Side-chain replacements in a minibinder for 4-carboxymuconolactone decarboxylase

The target is 4-carboxymuconolactone decarboxylase from Alphaproteobacteria, possibly a single domain of it. Its site is largely helical and mixes charged and hydrophobic side chains.

Target sequence: MDDKDRYDAGMKVRRGVLGDAHVDRSLTKISDFNGDFQNFITRYAWGEVWTDTTLDRKTRSCMVLSTMIALNRIDEFKLHVKAAFNNGLTKDDIRAVIKQAAVYCGVPAGNSATHWAEEVFAQMEKDGHKF

Starting binder, 75 residues: NVTEEDLFALARRTVAAIDRADAEGARRIFRAFSRRLERLRRQTDLGDLMDRLNAIMREDAEAVERGERLNGYAI

Co-folded model of the target and the binder:
Amino acid sequence: MDDKDRYDAGMKVRRGVLGDAHVDRSLTKISDFNGDFQNFITRYAWGEVWTDTTLDRKTRSCMVLSTMIALNRIDEFKLHVKAAFNNGLTKDDIRAVIKQAAVYCGVPAGNSATHWAEEVFAQMEKDGHKF
Amino acid sequence: NVTEEDLFALARRTVAAIDRADAEGARRIFRAFSRRLERLRRQTDLGDLMDRLNAIMREDAEAVERGERLNGYAI
Repeated sequence: MDDKDRYDAGMKVRRGVLGDAHVDRSLTKISDFNGDFQNFITRYAWGEVWTDTTLDRKTRSCMVLSTMIALNRIDEFKLHVKAAFNNGLTKDDIRAVIKQAAVYCGVPAGNSATHWAEEVFAQMEKDGHKF
Repeated sequence: NVTEEDLFALARRTVAAIDRADAEGARRIFRAFSRRLERLRRQTDLGDLMDRLNAIMREDAEAVERGERLNGYAI
């Protein structure tokens, strides 16, 4: 797979996972400094890893949620709570992931993640999403 | 003819200007962006992308009015 094919496949899955609105906003933030790193992300995070069907998108989404809880990556966690619904997760699935992560990361991390997920759900409902 | 990259280049410049503006400036910049897109619409079949970019700029300008800056860096 050449670099163009990898980029195109990466952008397609990135949009499928994160949604067009988020990706379009990310593309409006590209600069001379960050552009090379953004291309790297699109080619290899999205084009190499997320396109590999060894793990399906639902499984990968659960892994990302848990990892972001463990690393305390608030912005990425909230993004991936919203993205989870593009990857076949339900609120029940997200609740189960939070509990699983809390077993290994501690109750405070799980409690914070619960709160952050509720913020995302509230905003999605305000934006017209039906759960 | 106007390409997808031309539209994103315009959008990038607009986002940078909104990020530095106060509320009144952000509204003015958004309105100028919208007018520019309307002029360009006849030069391309990218109307759907233009609508999406216009929505993004509107949201950014409204966020400035609330004292916020929207984050596009999360992956």

All structures and binding changes here are computed, not measured. Each design modifies the working design, the best so far, and is compared with it. Replacements are always in the binder.

What does Val15Asn do in the first helix?

Prediction: It is neutral. Valine rests against target Lys29, whereas asparagine hydrogen-bonds to it and touches Thr28. Binder Asp60 also gains a salt bridge to that lysine, without a net advantage, so Val15 stays.

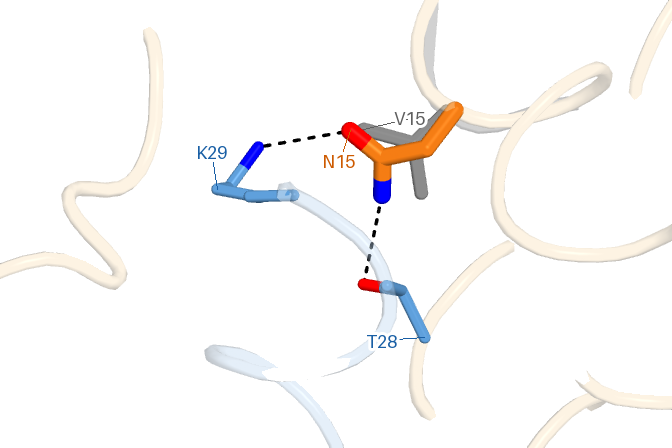
Val15Asn beside target Thr28 and Lys29, with the old side chain gray, the new one orange and target residues blue. The close-ups each come from a single predicted structure, whose polar contacts are dashed; the discussion ignores those that don't recur across predictions.

How does Asp60Glu fare in the third helix?

Prediction: Predicted affinity increases, and this becomes the working design. Aspartate pairs with target Arg25, while the longer glutamate also reaches Lys29. That reach probably outweighs the loss of binder Asp19's salt bridge to the same lysine.

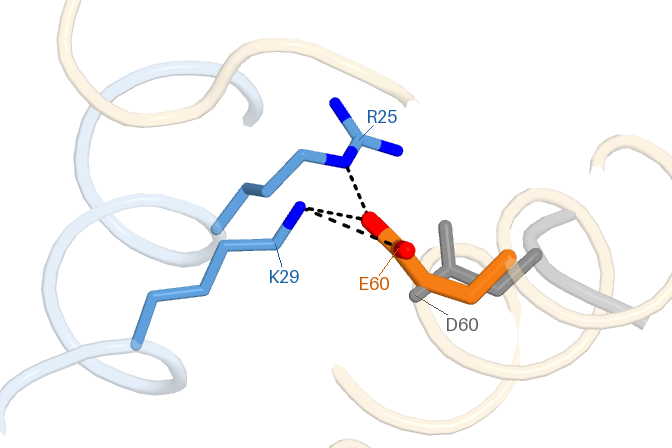
Asp60Glu with target Arg25 and Lys29.

What follows from Gly72Ile in the C-terminal loop?

Prediction: It is expected to hurt greatly, so glycine remains. Isoleucine keeps the backbone hydrogen bond to target Ser26 and adds contact with Lys29, but binder Leu70 loses its backbone bond to that lysine. The branched side chain may crowd the loop.

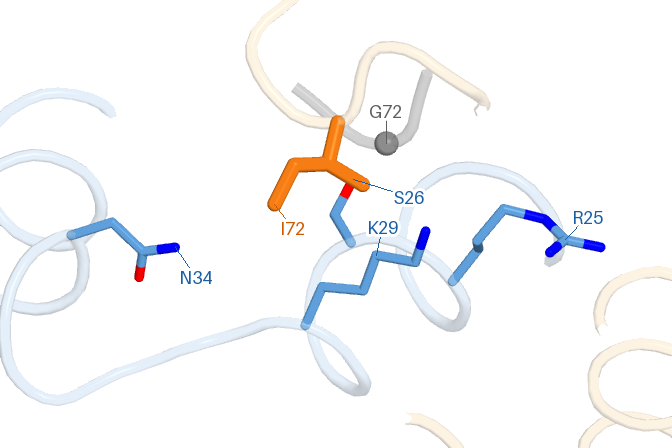
Gly72Ile with target Arg25, Ser26, Lys29 and Asn34.

What about Phe8Gln/Glu59Lys/Leu70Met/Ile75Leu?

Prediction: The set is strongly deleterious and is dropped. No reliable bound arrangement emerges. Phe8, in the first helix, normally covers target Asp24, Leu27 and Thr28, and Glu59 pairs with Arg25. Lost aromatic packing and a reversed charge are both plausible causes.

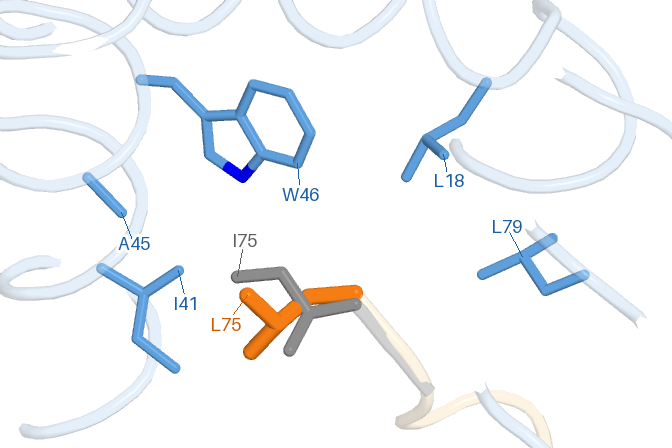
Ile75Leu with target Leu18, Ile41, Ala45, Trp46 and Leu79.

How does Phe8His/Arg52Lys/Ile75Val compare?

Prediction: Predicted affinity falls sharply, leaving the working design unchanged. Arg52 ordinarily bridges from the third helix to target Asp24, and Ile75 leans on target Ile41. All three side chains shrink, but the uncertain complex cannot show which matters.

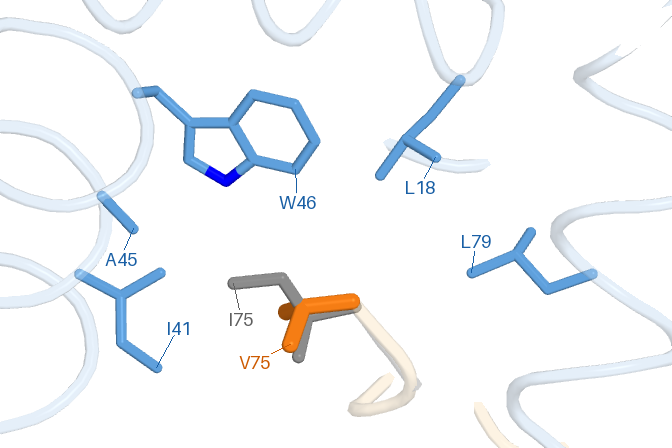
Ile75Val with target Leu18, Ile41, Ala45, Trp46 and Leu79.

What happens with Phe8Thr/Glu59Trp/Leu70Val/Asn71Ser?

Prediction: These are expected to hurt badly and are discarded. The binder has no dependable placement. Besides removing the Phe8 ring and Glu59 charge, the set shortens Leu70, which lies against target Arg25, and Asn71, which hydrogen-bonds to target Asp75.

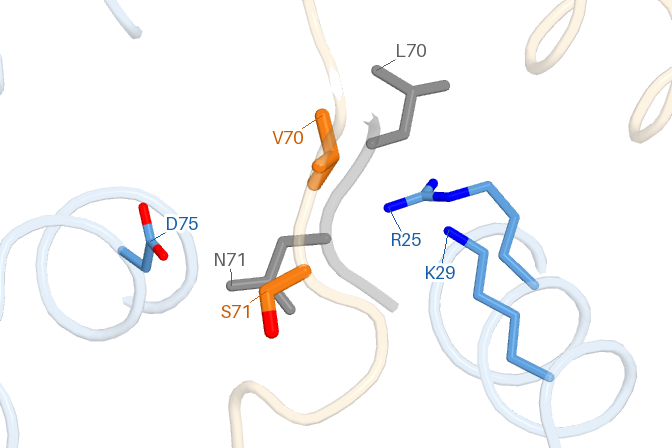
Leu70Val and Asn71Ser with target Arg25, Lys29 and Asp75.

What is the effect of Arg12Gln/Tyr73Asp/Ala74Tyr?

Prediction: Predicted affinity decreases, and none is kept. In the first helix, Gln12 lacks arginine's contact with target Ile30. In the loop, Asp73 gives up tyrosine's packing against target Lys29 and only grazes Ser26. Tyr74 trades contact with target Glu76 for packing and hydrogen bonding with Asp75, apparently too little compensation.

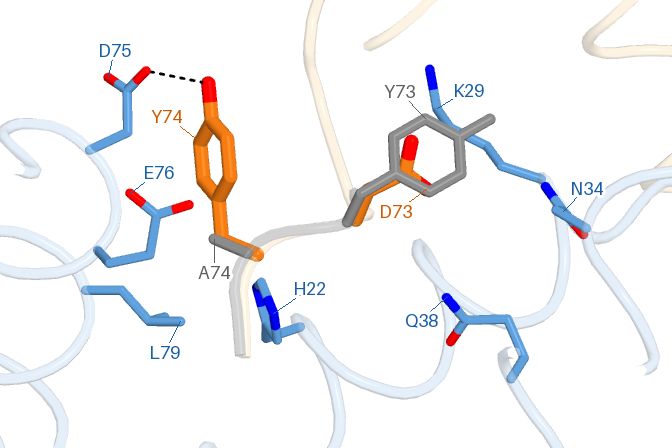
Ala74Tyr and Tyr73Asp with target His22, Lys29, Asn34, Gln38, Asp75, Glu76 and Leu79.

How does Val15Thr/Leu53Arg/Asn71Glu perform?

Prediction: It is highly deleterious and is set aside, with no trustworthy complex to inspect. Leu53, in the third helix, only brushes target Thr28 beforehand. An arginine there might be unwelcome near the target's basic residues, though this is untested alone.

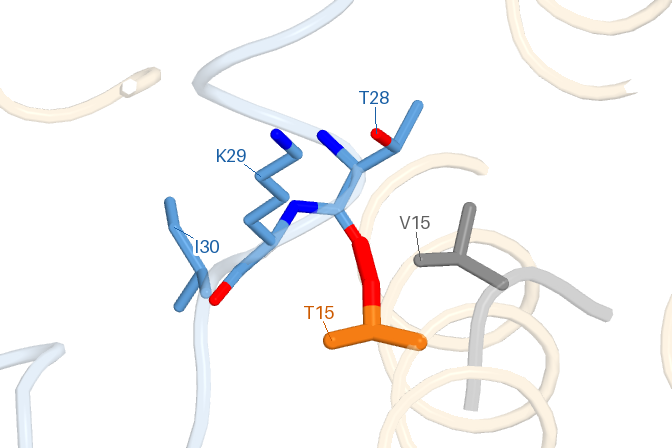
Val15Thr with target Thr28, Lys29 and Ile30.

What comes of Val15Asn/Ala32Asp/Asn71Asp?

Prediction: The combination is beneficial and becomes the working design. Asn15 exchanges valine's contact with target Lys29 for hydrogen bonds to Thr28, including its backbone. Position 32, in the second helix, makes no lasting target contact, and Asp71 replaces a hydrogen bond to target Asp75 with a nearby like charge. Since Val15Asn alone was neutral earlier, the contacts do not readily explain the gain.

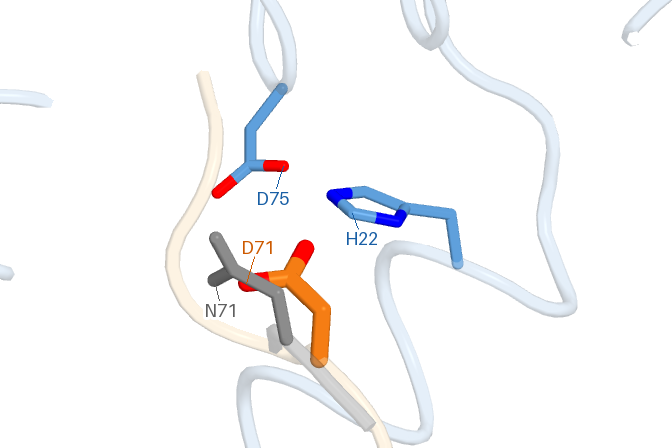
Asn71Asp with target His22 and Asp75.

Where does Phe8Ala/Arg12Phe/Arg52Gln lead?

Prediction: Predicted affinity drops steeply, so the set is rejected. No convincing binding mode appears. Removing both the Phe8 ring and the Arg52 charge may leave target Asp24 poorly engaged, while Phe12 alters the contact with target Thr28 and Ile30.

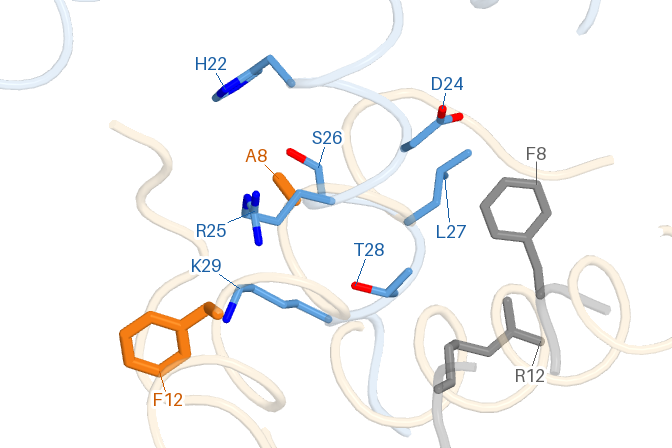
Arg12Phe and Phe8Ala, laid onto the earlier design's pose, with target His22 and Asp24 through Lys29.

What does Gly72Ala do?

Prediction: It is expected to hurt, and Gly72 stays. Alanine retains the bond to target Ser26 and touches Arg25 and Lys29, while binder Asn15 and Asp19 also gain contact with that lysine. Yet Leu70 loses its backbone bond to it, just as with isoleucine, suggesting that even a methyl group disturbs the loop.

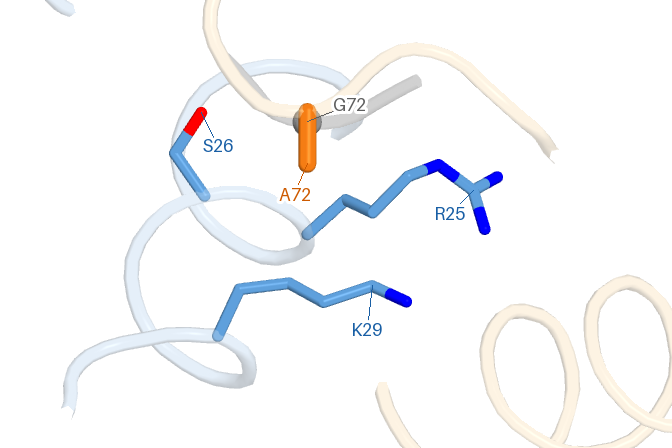
Gly72Ala with target Arg25, Ser26 and Lys29.

How does Ile56Asp/Tyr73Phe/Ala74Leu turn out?

Prediction: It is strongly deleterious and is not adopted. In the third helix, Asp56 forms a salt bridge to target Arg25 but loses isoleucine's packing against Asp24, whose charge may repel it. Phe73 keeps target Lys29 and adds Asn34 and Gln38, while Leu74, despite its size, loses alanine's contact with target Leu79.

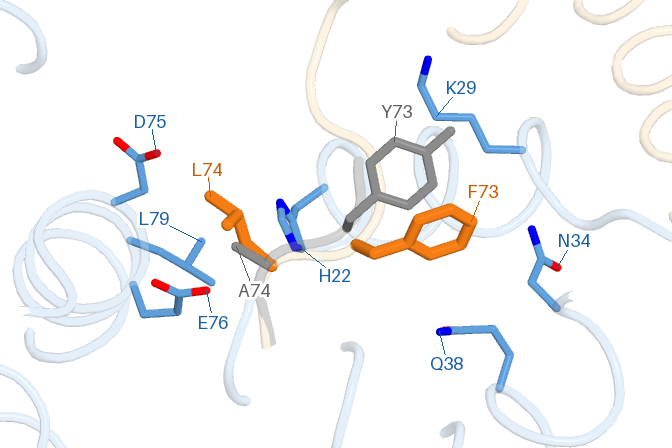
Ala74Leu and Tyr73Phe with target His22, Lys29, Asn34, Gln38, Asp75, Glu76 and Leu79.

What about Ala11Leu/Arg52Thr/Ile75Lys?

Prediction: A large decrease in predicted affinity rules these out, and the binder's position is unresolved. Leu11 adds bulk where alanine meets target Thr28, Thr52 cannot form a salt bridge with Asp24, and Lys75 puts charge where isoleucine meets hydrophobic Ile41. Any could contribute.

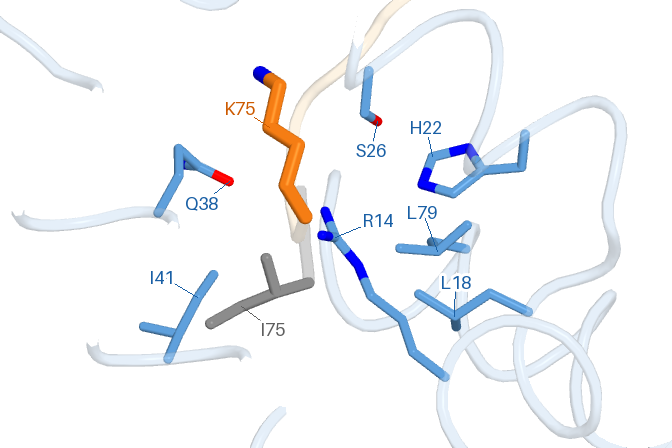
Ile75Lys with target Arg14, Leu18, His22, Ser26, Gln38, Ile41 and Leu79.

What results from Phe8Leu/Glu60Leu/Ala74Gly/Ile75Leu?

Prediction: The group is expected to hurt severely and is left behind. No credible complex forms. Leu60 cannot pair with target Arg25 and Lys29 as glutamate does, and Gly74 lacks the methyl group that meets target Asp75, Glu76 and Leu79.

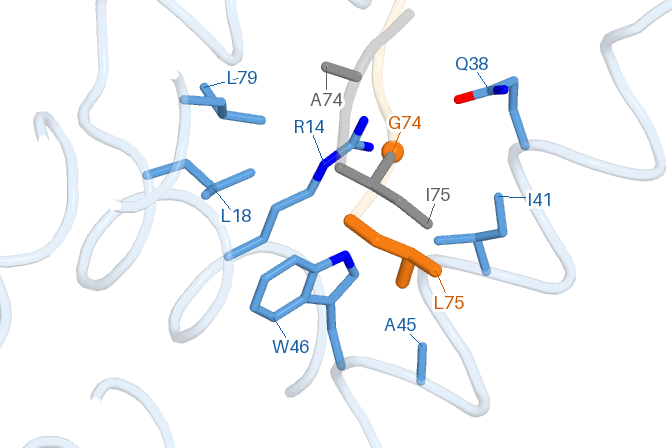
Ile75Leu and Ala74Gly with target Arg14, Leu18, Gln38, Ile41, Ala45, Trp46 and Leu79.

How does Phe8Leu/Ile56Phe/Leu70Tyr/Gly72Ala fare?

Prediction: It is very deleterious, so the working design stands. The bound arrangement is uncertain. Gly72Ala is already unfavorable alone, and rings at positions 56 and 70 might crowd target Arg25, which both original side chains touch.

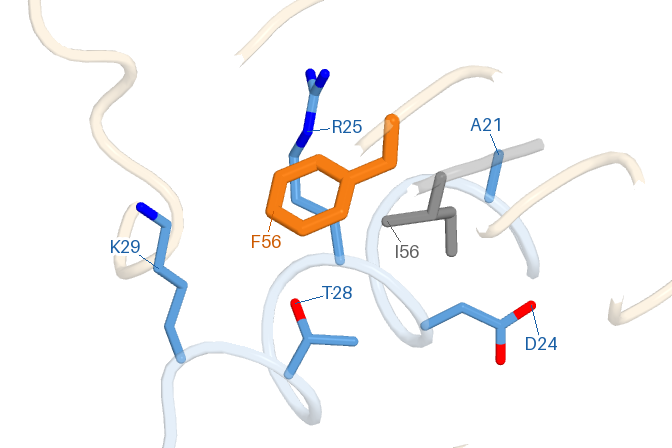
Ile56Phe with target Ala21, Asp24, Arg25, Thr28 and Lys29.

What is expected of Phe8Val/Arg52Lys/Ile56Val?

Prediction: Predicted affinity decreases greatly, and the originals stay. Val8 no longer holds contact with the target, and Lys52 only skims target Asp24 instead of forming a salt bridge. Val56 still meets Asp24 and Arg25, which points toward the other two replacements without separating them.

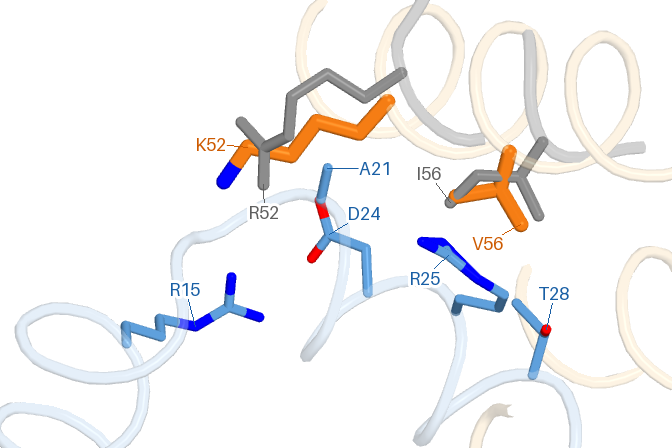
Ile56Val and Arg52Lys with target Arg15, Ala21, Asp24, Arg25 and Thr28.

What does Asn15Gln/Glu60Trp/Asp71Asn/Ala74Met bring?

Prediction: It is expected to hurt considerably and is not retained. Gln15 touches target Lys29 but loses the hydrogen bonds to Thr28. Trp60 bonds to that threonine and lies against Arg25 and Lys29, forfeiting the salt bridges. Asn71 finds no stable partner, and Met74 shifts toward target Ser26 and Gln38, losing the backbone bond to His22. Packing seems a poor substitute for these polar links.

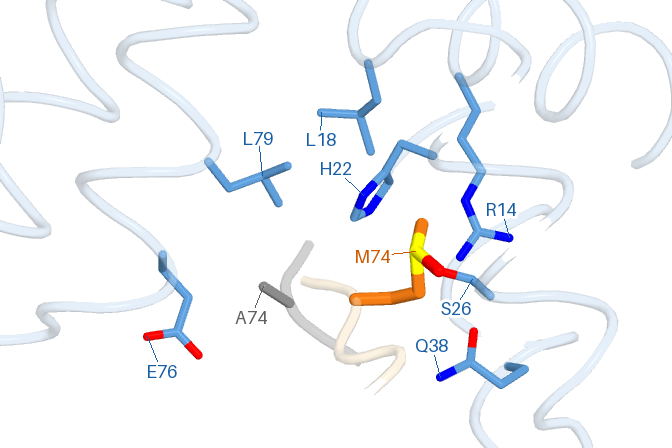
Ala74Met with target Arg14, Leu18, His22, Ser26, Gln38, Glu76 and Leu79.

What happens with Val2Ile/Arg12Ala/Arg42Glu/Ile75Met?

Prediction: Predicted affinity increases, and all four are carried forward. Met75 preserves the contact with target Ile41 and the backbone bond to His80, and also reaches Trp46. Ala12 keeps target Thr28 but releases Ile30, while positions 2 and 42 have no persistent target contact. Methionine's flexible hydrophobic reach is a plausible reason, although it is never tested alone.

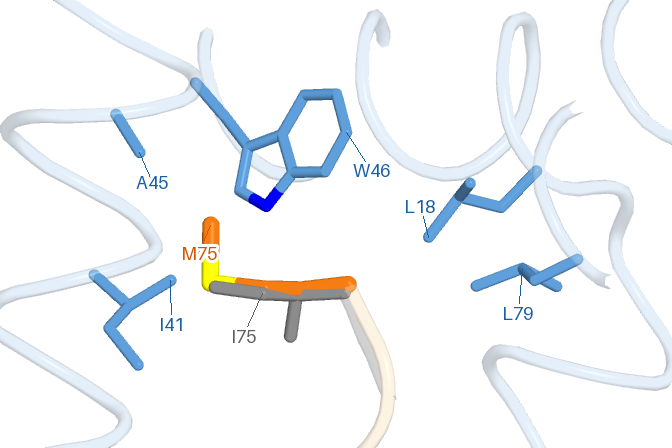
Ile75Met with target Leu18, Ile41, Ala45, Trp46 and Leu79.

The best design overall carries Val2Ile/Arg12Ala/Val15Asn/Ala32Asp/Arg42Glu/Asp60Glu/Asn71Asp/Ile75Met. Its predicted affinity is far above that of the start, and its interface is modelled with confidence.

Final sequence: NITEEDLFALAARTNAAIDRADAEGARRIFRDFSRRLERLREQTDLGDLMDRLNAIMREEAEAVERGERLDGYAM

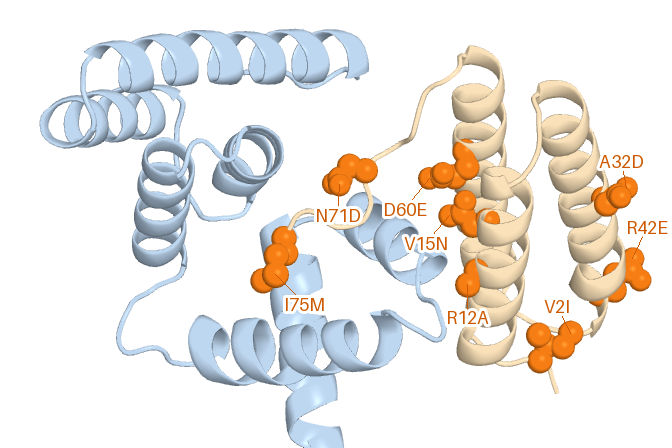
The final complex, with the target pale blue, the binder pale orange and side chains that differ from the start as orange spheres.

The predictions favor acidic side chains facing target Arg25 and Lys29, supplied by binder Glu59 and especially Glu60, which reaches both. They also favor glycine at position 72, where the loop's backbone bonds to the target. Positions 60 and 72 have the clearest evidence, from single replacements.

Combined replacements suggest keeping aromatic Phe8, hydrophobic Ile56 and positively charged Arg52 around target Asp24, with small Ala11 and hydrogen-bonding Asn15 at target Thr28. In the loop, they favor Leu70 against target Arg25, an aromatic residue at 73 against Lys29, alanine at 74 near His22 and Leu79, and flexible, hydrophobic Met75 reaching Ile41 and Trp46. The changes to avoid, on these predictions, are adding a side chain at 72, enlarging Ala74, shrinking Phe8 and giving up the salt bridges of the third helix.